Student: The target is a DUF6503 family protein from Bacteroidota: MMQKLLDPGLNYEYLGEASFNEREYHTIKITFNQIGDKPTDIYQIYLNKETLLVDRFLFTVADKGVMDTPLLMEIKYEEIEGKLIPSHRRYKKSSWDANVIDAPWIEVKWSDIRFNNDLTIEDLEKSQ

The starting nanobody is: EVQLVESGGGLVQPGGSLRLSCAASGRTSGTIPVGWFRQAPGQEREFVALIFWSDGTTDYSDSAKGRFTISRDNAKNTVYLQMNSLKPEDTGVYFCAALDILNLFYAYWGQGTQVTVSS

Predicted structure:
């Protein structure tokens, strides 16, 4: 649910502009209201200034203790029936500046991601 | 299922003004309207303006700066684009966009509203 902004447990902050692979992005940090003393996830999305697609984002896995070194997700889009669908995704460990480590990408296909799939800890283990 | 409905387009003379609205309906939980794009015939869709919900930070294309103002009404799940000092080159179909946070920030688009700036 959006806090006064469509999802009441969600907060976001504009972090400015960034460039990757000759593309320009708006950078947005997304956090969640903390309930109790459990840490909550942080997302840092890169919104493409020309397309408004999110083809990259950084994220944590708070319930597995992954907070200091985020993961970078990259997303490919495929046009299906006139709509752009995030058909292929890959991720690996990264800095908050999106400087990824020298390791293989963990591949995630859209067909494996029903509309309610969660990111999993198994993916974190593979990225080591 | 999220639906975005643009409205407020029309025919206006150069120098005139229009106010576009983008209303979100359906499953709006986890979906945030973010801004406006436009497309002239034979051209690619181009960025016009965006607004960030948390702090109200805005950004505009070079062609929109100083003439257009984006704003929001959270109670109505609606984003507005006030367009002043309109020029013929502003003619096109204006689309709003929203991000589905629950579907890894997938972008939804409305069907668009036509803006025509002509004498």
């Amino acid at each position: 649910m959006m806090q006064k902004l469509l999802d009441p447990g969600l907060n976001y902050e504009y972090l400015g502009e960034a460039s990757f692979n000759e593309r320009e992005y708006h950078t947005i940090k997304i956090t969640f209201n903390q309930i109790g003393d459990k840490p909550t996830d942080i997302y840092q999305i890169y919104l493409n200034k020309e397309t408004l697609l999110v083809d990259r984002f950084l994220f944590t896995v708070a319930d597995k203790g992954v907070m200091d070194t985020p993961l970078l997700m990259e997303i490919k889009y495929e046009e299906i029936e006139g709509k752009l669908i995030p058909s292929h995704r890959r991720y690996k460990k990264s800095s908050w500046d999106a400087n990824v480590i020298d390791a293989p990408w963990i591949e995630v296909k859209w067909s494996d991601i029903r509309f309610n799939n969660d990111l999993t800890i198994e993916d974190l283990e593979k990225s080591q | 299922e999220v639906q975005l409905v643009e409205s407020g387009g029309g025919l206006v003379q150069p120098g005139g003004s229009l106010r576009l609205s983008c209303a979100a309906s359906g499953r709006t939980s986890g979906t945030i309207p973010v801004g406006w794009f436009r497309q002239a015939p034979g051209q690619e869709r181009e960025f016009v303006a965006l607004i960030f919900w948390s702090d109200g930070t805005t950004d505009y294309s070079d062609s929109a700066k100083g003439r257009f103002t984006i704003s929001r009404d959270n109670a109505k799940n609606t984003v507005y684009l006030q367009m002043n000092s309109l020029k013929p080159e502003d003619t096109g179909v204006y689309f709003c966009a929203a991000l589905d946070i629950l579907n890894l920030f997938y972008a939804y688009w409305g069907q668009g509203t036509q803006v025509t700036v002509s004498s």

Tutor: The structures and binding effects here are model predictions, so experiments might show something different.

Student: Does L50I/F52W help or harm binding?

Tutor: It harms predicted binding. Both swaps sit in the binder's CDR2 loop, one moving a branch and the other enlarging a ring. Neither version has a reliable pose to explain why. The start remains the working design.

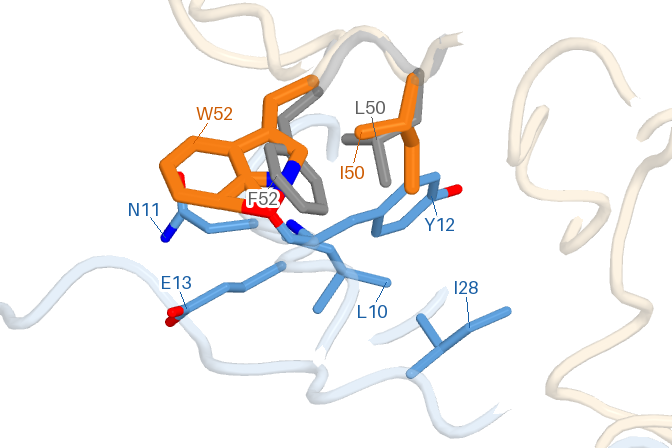
L50I/F52W near target Y12 and I28, with the old binder overlaid on the new pose (old side chains gray, new orange, target blue). The close-ups each come from a single predicted structure, whose polar contacts are dashed; a bond that most other predictions lack is treated as absent in the text.

Student: Does S29I/S54Y make a better or worse binder?

Tutor: A worse one, by prediction. Bulkier groups replace serines in CDR1 and CDR2, but there is still no trustworthy pose to interpret. Both serines stay.

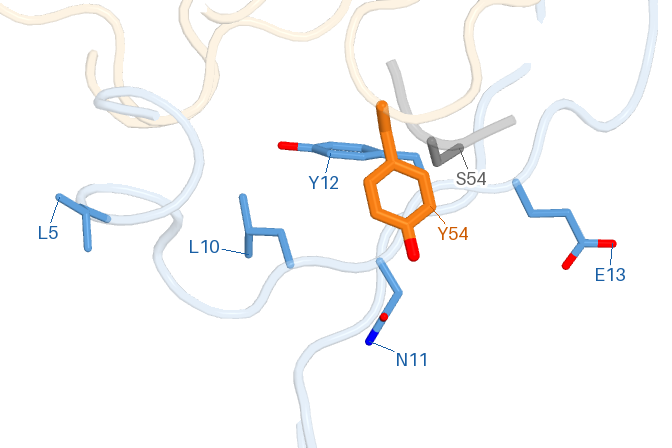
S54Y near target L10 and Y12.

Student: How does L104I/A107R affect binding strength?

Tutor: Predicted strength increases, and a credible pose appears. In CDR3, I104 rests against target I45, V54 and F57. R107 lies along target L52 and L53 and hydrogen-bonds to the backbone of T51, which alanine's side chain cannot do. Either swap may be responsible; both enter the working design.

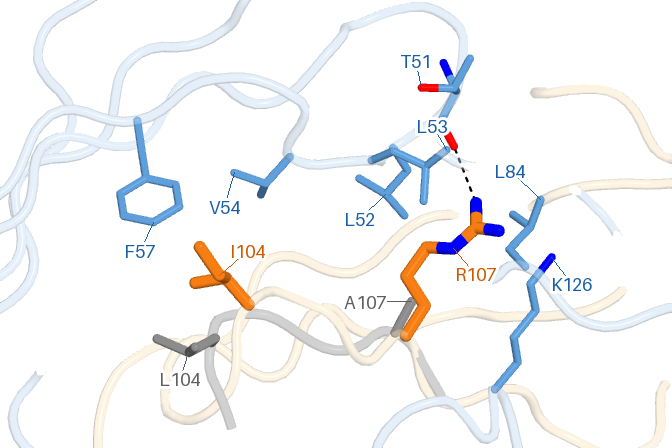
L104I/A107R near target T51, L52 and F57, with the old binder overlaid on the new pose.

Student: Does F52Y/L102M/Y108R weaken or strengthen binding?

Tutor: It greatly weakens predicted binding, and the pose becomes unreliable. Binder F52 had contacted target Y14, H26, I28 and L47, and binder L102 had met target L5 and L10; binder Y108 had no steady partner. Burying tyrosine's hydroxyl may be costly, but the swaps aren't separated. None is kept.

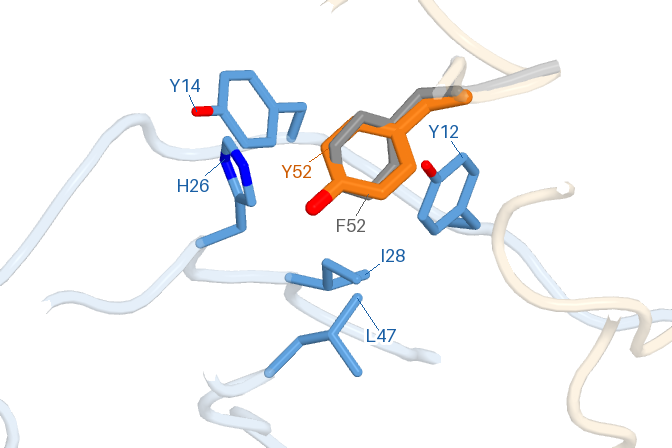
F52Y near target H26, I28 and L47, overlaid on the earlier pose.

Student: Does S29T/Y106F help or harm?

Tutor: It harms predicted binding badly, leaving no dependable pose. Neither binder position had a steady target contact, so the contacts don't explain this. The working design stands.

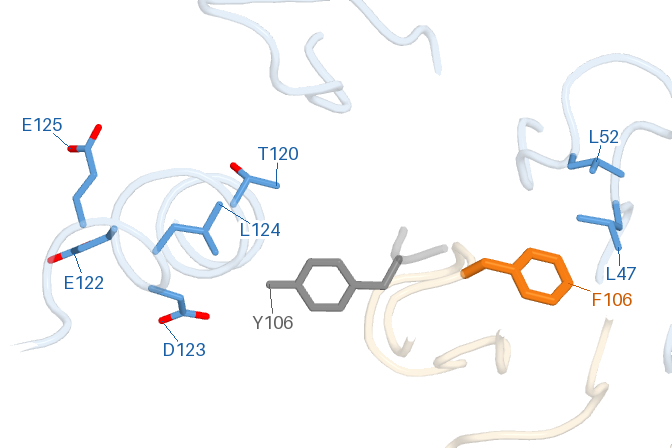
Y106F near target L52 and L124.

Student: Is T31I/F52L better or worse?

Tutor: Neither; it is predicted to be comparable, and isn't adopted. Binder position 31 loses its faint touch on target Y12. Leucine at 52 keeps target Y14, H26 and I28 but loses L47, which binder L99 picks up as the pose shifts, perhaps compensating.

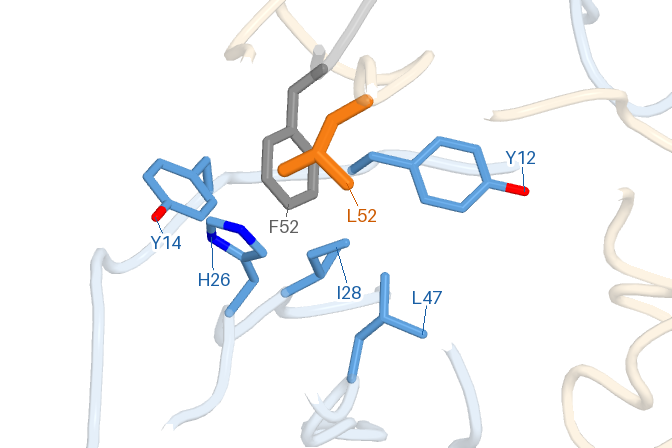
F52L near target Y14, H26 and I28.

Student: What does T31I/I32N/T57M do to binding strength?

Tutor: Modelled strength increases. In CDR1, I31 lets go of target Y12, while N32 meets it where isoleucine had no steady contact. In CDR2, M57 keeps threonine's contact with target Y14, and the unchanged D59 gains a hydrogen bond to target H26. These new contacts may explain the gain, and all three swaps carry forward.

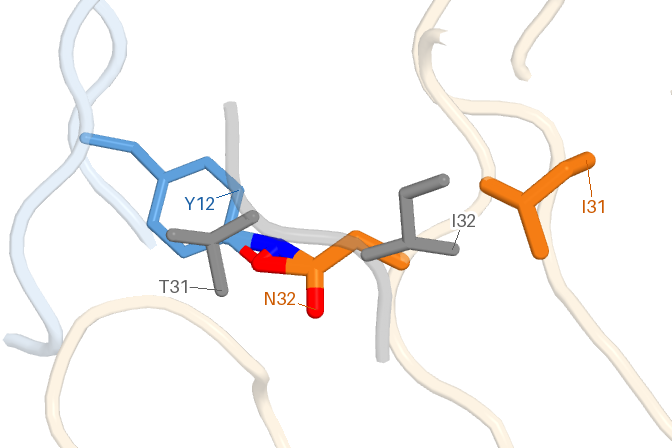
T31I/I32N near target Y12.

Student: Does S54N/Y106K weaken or strengthen binding?

Tutor: It greatly strengthens predicted binding. Binder position 54 still touches target Y12, and 106 still has no steady partner, so the effect may be indirect. The pose shifts: binder F37, I101 and F105 gain target T51, L10 and I45, respectively. Binder D59 escapes the like charge of target E17 but loses its salt bridge to target K49. This mutant becomes the working design.

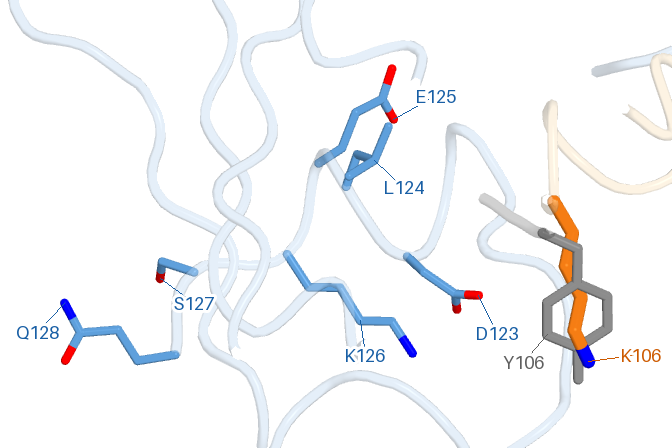
Y106K near target D123 and E125.

Student: Tell me whether L50Q/A97V helps or harms.

Tutor: It harms predicted binding severely, and no reliable pose remains. Binder L50 had rested on target L52, which binder A97 only grazed. A polar amide may suit that greasy spot poorly, or valine may crowd it. Both swaps are dropped.

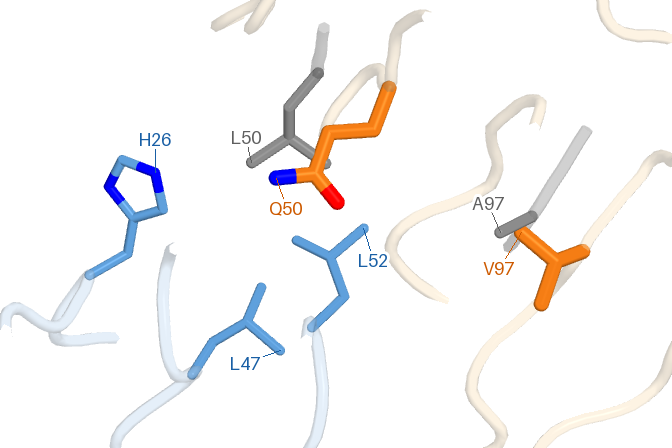
L50Q/A97V near target L47 and L52.

Student: Does L50T/F52I/N54F give a better or worse binder?

Tutor: A far worse one, by prediction, with an uncertain pose. The original CDR2 residues covered target L52, H26, I28, L47 and Y12. Reshaping all three may spoil that fit, and the originals stay.

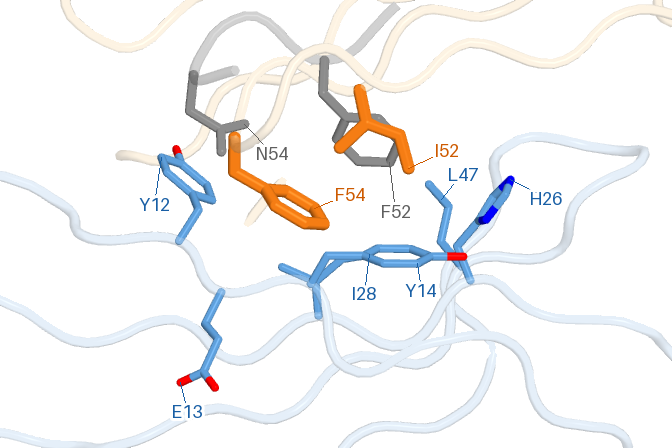
F52I/N54F near target Y12, H26 and I28, overlaid on the earlier pose.

Student: What is the impact of N32M/L50F/N103R?

Tutor: Computed binding strength decreases. Binder F50 reaches beyond target L52 to H26 and L47, and binder 103, previously unengaged, forms a salt bridge with target D118. But binder M32 loses target Y12, and in the shifted pose binder D59 loses its hydrogen bond to target H26. The losses may outweigh the gains; nothing is kept.

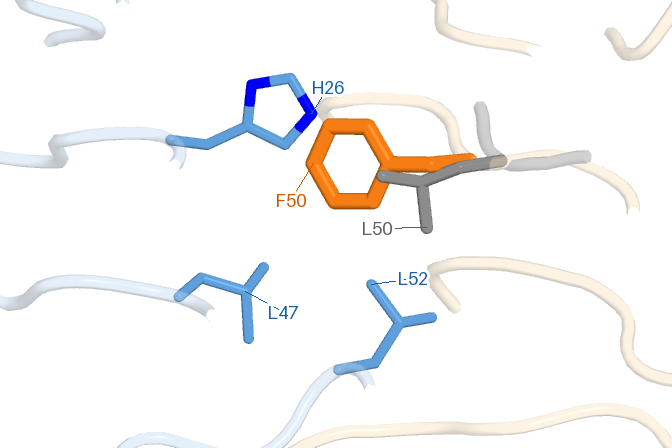
L50F near target H26, L47 and L52.

Student: Does G30Y/R107H weaken or strengthen binding?

Tutor: It weakens predicted binding sharply. Binder Y30 hydrogen-bonds to target D7, where glycine only brushed target L10 and Y12. The shorter binder H107 bonds to the backbone of target L52 instead of T51, and binder F105 loses target I45 and V54 as the pose moves. Either swap could be responsible; neither stays.

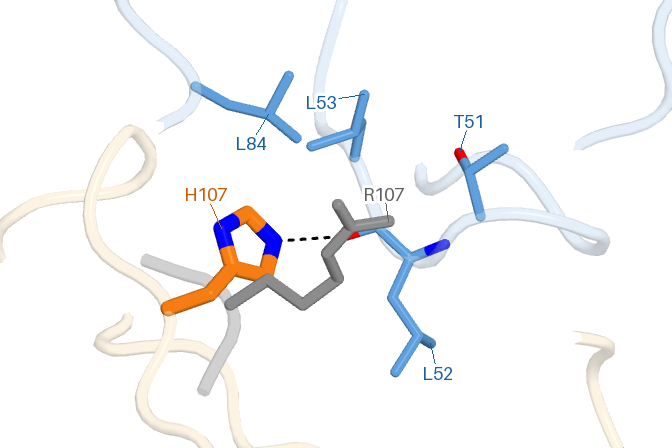
R107H near target T51, L52 and L53.

Student: Does G30Q/M57V/I104K help or harm?

Tutor: It harms predicted binding. Binder Q30 gains a backbone hydrogen bond with target Y12, binder V57 keeps target Y14, and binder 104 trades a faint touch on target L119 for contact with R114. That puts two positive groups together, while binder D59 again nears target E17. Repulsion is a plausible cause, and the working design stands.

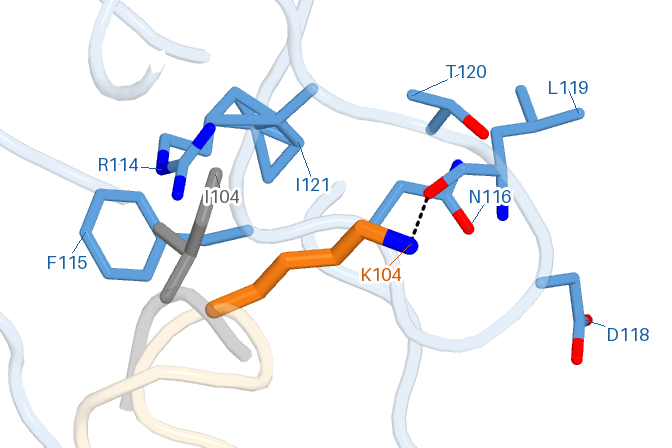
I104K near target R114 and L119.

Student: Is F52L/I101V better or worse?

Tutor: Neither; predicted binding stays comparable. Both side chains shrink: binder 52 keeps only target I28, and binder 101 holds target Y12 and I30 but loses L10. In the shifted pose, binder D55 bonds to the backbone of target Y14 and binder M57 reaches target H26, possibly compensating. The mutant isn't adopted.

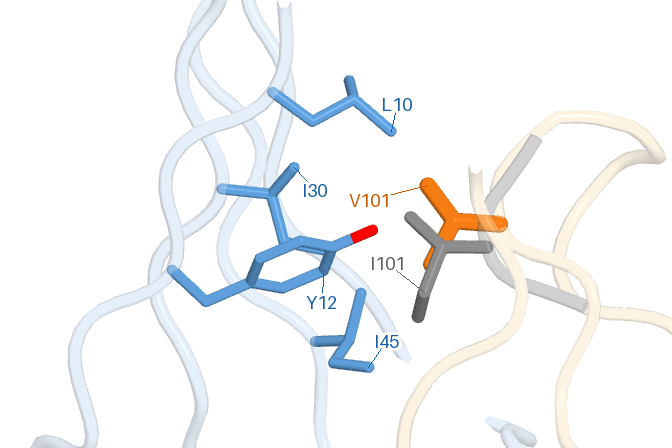
I101V near target L10, Y12 and I30.

Student: How does G30A/F52Y affect binding strength?

Tutor: Predicted strength falls steeply, with no credible pose, so both are dropped. Tyrosine again accompanies a collapse, suggesting its hydroxyl fits poorly where phenylalanine meets target H26, I28 and L47. Still, losing glycine's flexibility in CDR1 could also matter.

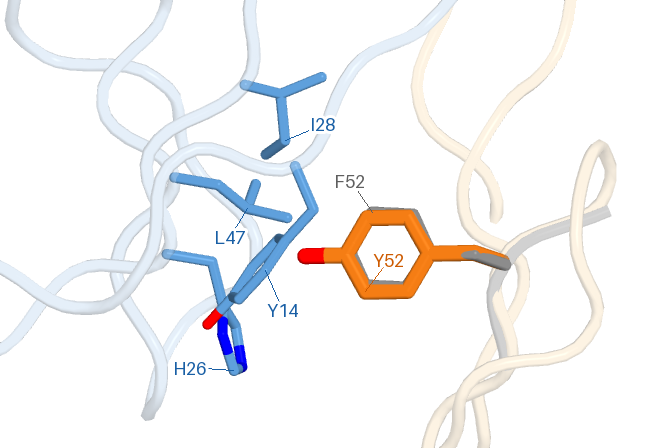
F52Y near target Y14, H26 and I28, overlaid on the earlier pose.

Student: Does D55G/I101V weaken or strengthen binding?

Tutor: Neither; modelled binding is steady. Binder D55 has no lasting contact to lose, and valine, one carbon smaller than isoleucine, still covers target L10, Y12 and I30. The working design is unchanged.

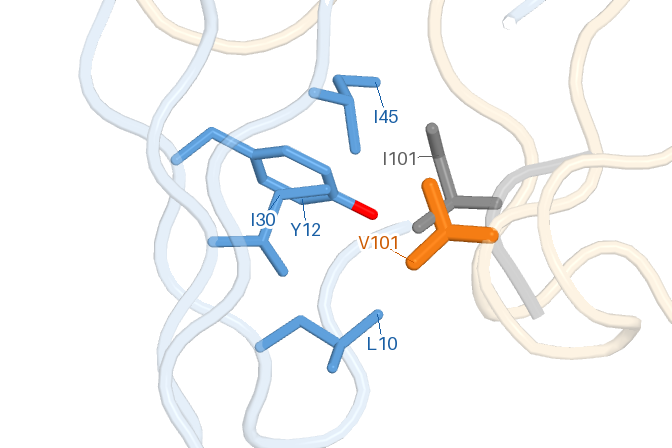
I101V beside target L10, Y12 and I30.

Student: Does S29R/I104H help or harm?

Tutor: Neither, really, in the prediction. Binder R29 turns serine's light touch on target D7 into a salt bridge, while binder H104 gives up a marginal contact with target L119 and binder I101 loses target L10. These may cancel out; neither swap is kept.

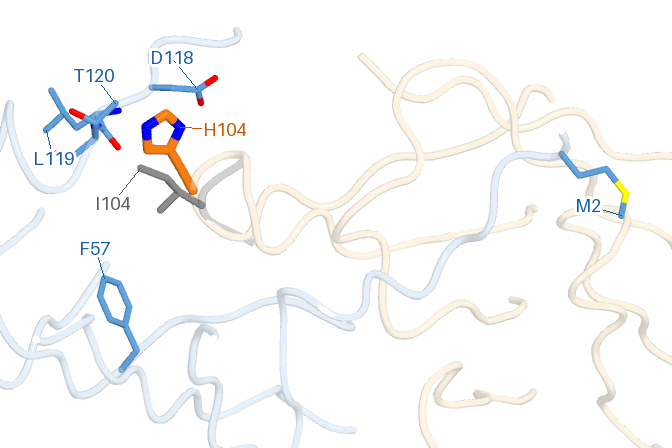
I104H near target F57 and L119.

Student: Does S29H/N32E make a better or worse binder?

Tutor: A much worse one, by prediction. Binder H29 moves from target D7 to L10 and Y12, and binder E32 adds a hydrogen bond to that tyrosine. Yet the pose shifts, and binder F37, L50 and F52 lose target T51, L52 and L47, respectively. The CDR1 gains seem to cost more valuable packing, and the swaps are dropped.

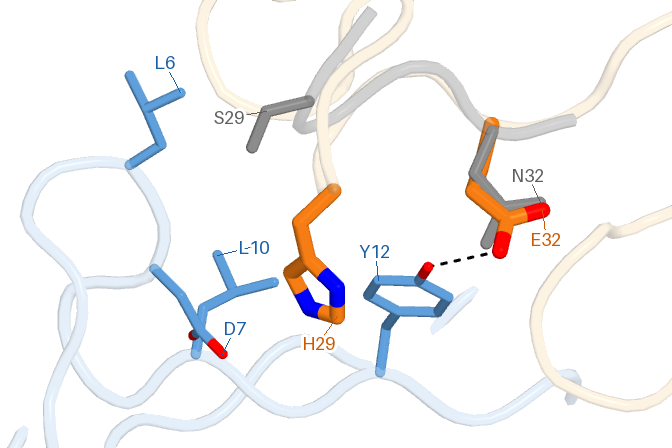
S29H/N32E near target L10 and Y12, with the old binder overlaid on the new pose.

Student: Which design is best overall?

Tutor: The one carrying T31I/I32N/S54N/T57M/L104I/Y106K/A107R. It is predicted to bind far better than the start, with moderate confidence in its interface: EVQLVESGGGLVQPGGSLRLSCAASGRTSGINPVGWFRQAPGQEREFVALIFWNDGMTDYSDSAKGRFTISRDNAKNTVYLQMNSLKPEDTGVYFCAALDILNIFKRYWGQGTQVTVSS

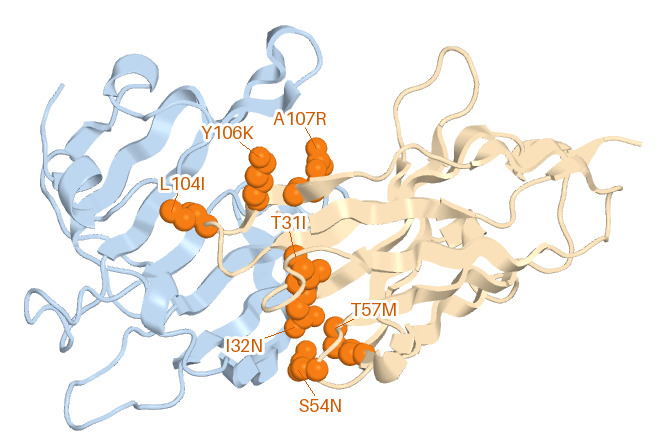
The final complex, with the target pale blue, the binder pale orange and changed side chains as orange spheres.

Student: What does this target want from a binder?

Tutor: The predictions favor hydrophobic packing supported by a few hydrogen bonds. Binder F37 and L50 cover target L52, and binder F52 meets target H26, I28 and L47. In CDR3, aliphatic L99, I101 and L102 cover target V54, I30, Y12 and L10, while aromatic F105 sits against target Y43, I45, V54 and F57. Binder N32 and N54 flank target Y12, and binder M57 lies on target Y14. Binder D59 and R107 hydrogen-bond to target H26 and the T51 backbone, respectively.

On the binder, the predictions favor keeping N54 and K106 together, and tolerate leucine at 52 and valine at 101. They disfavor mutants that replace L50, put tyrosine at 52, bring like charges together or trade central packing for new polar contacts. Because the swaps come in groups, each single-position preference remains an inference.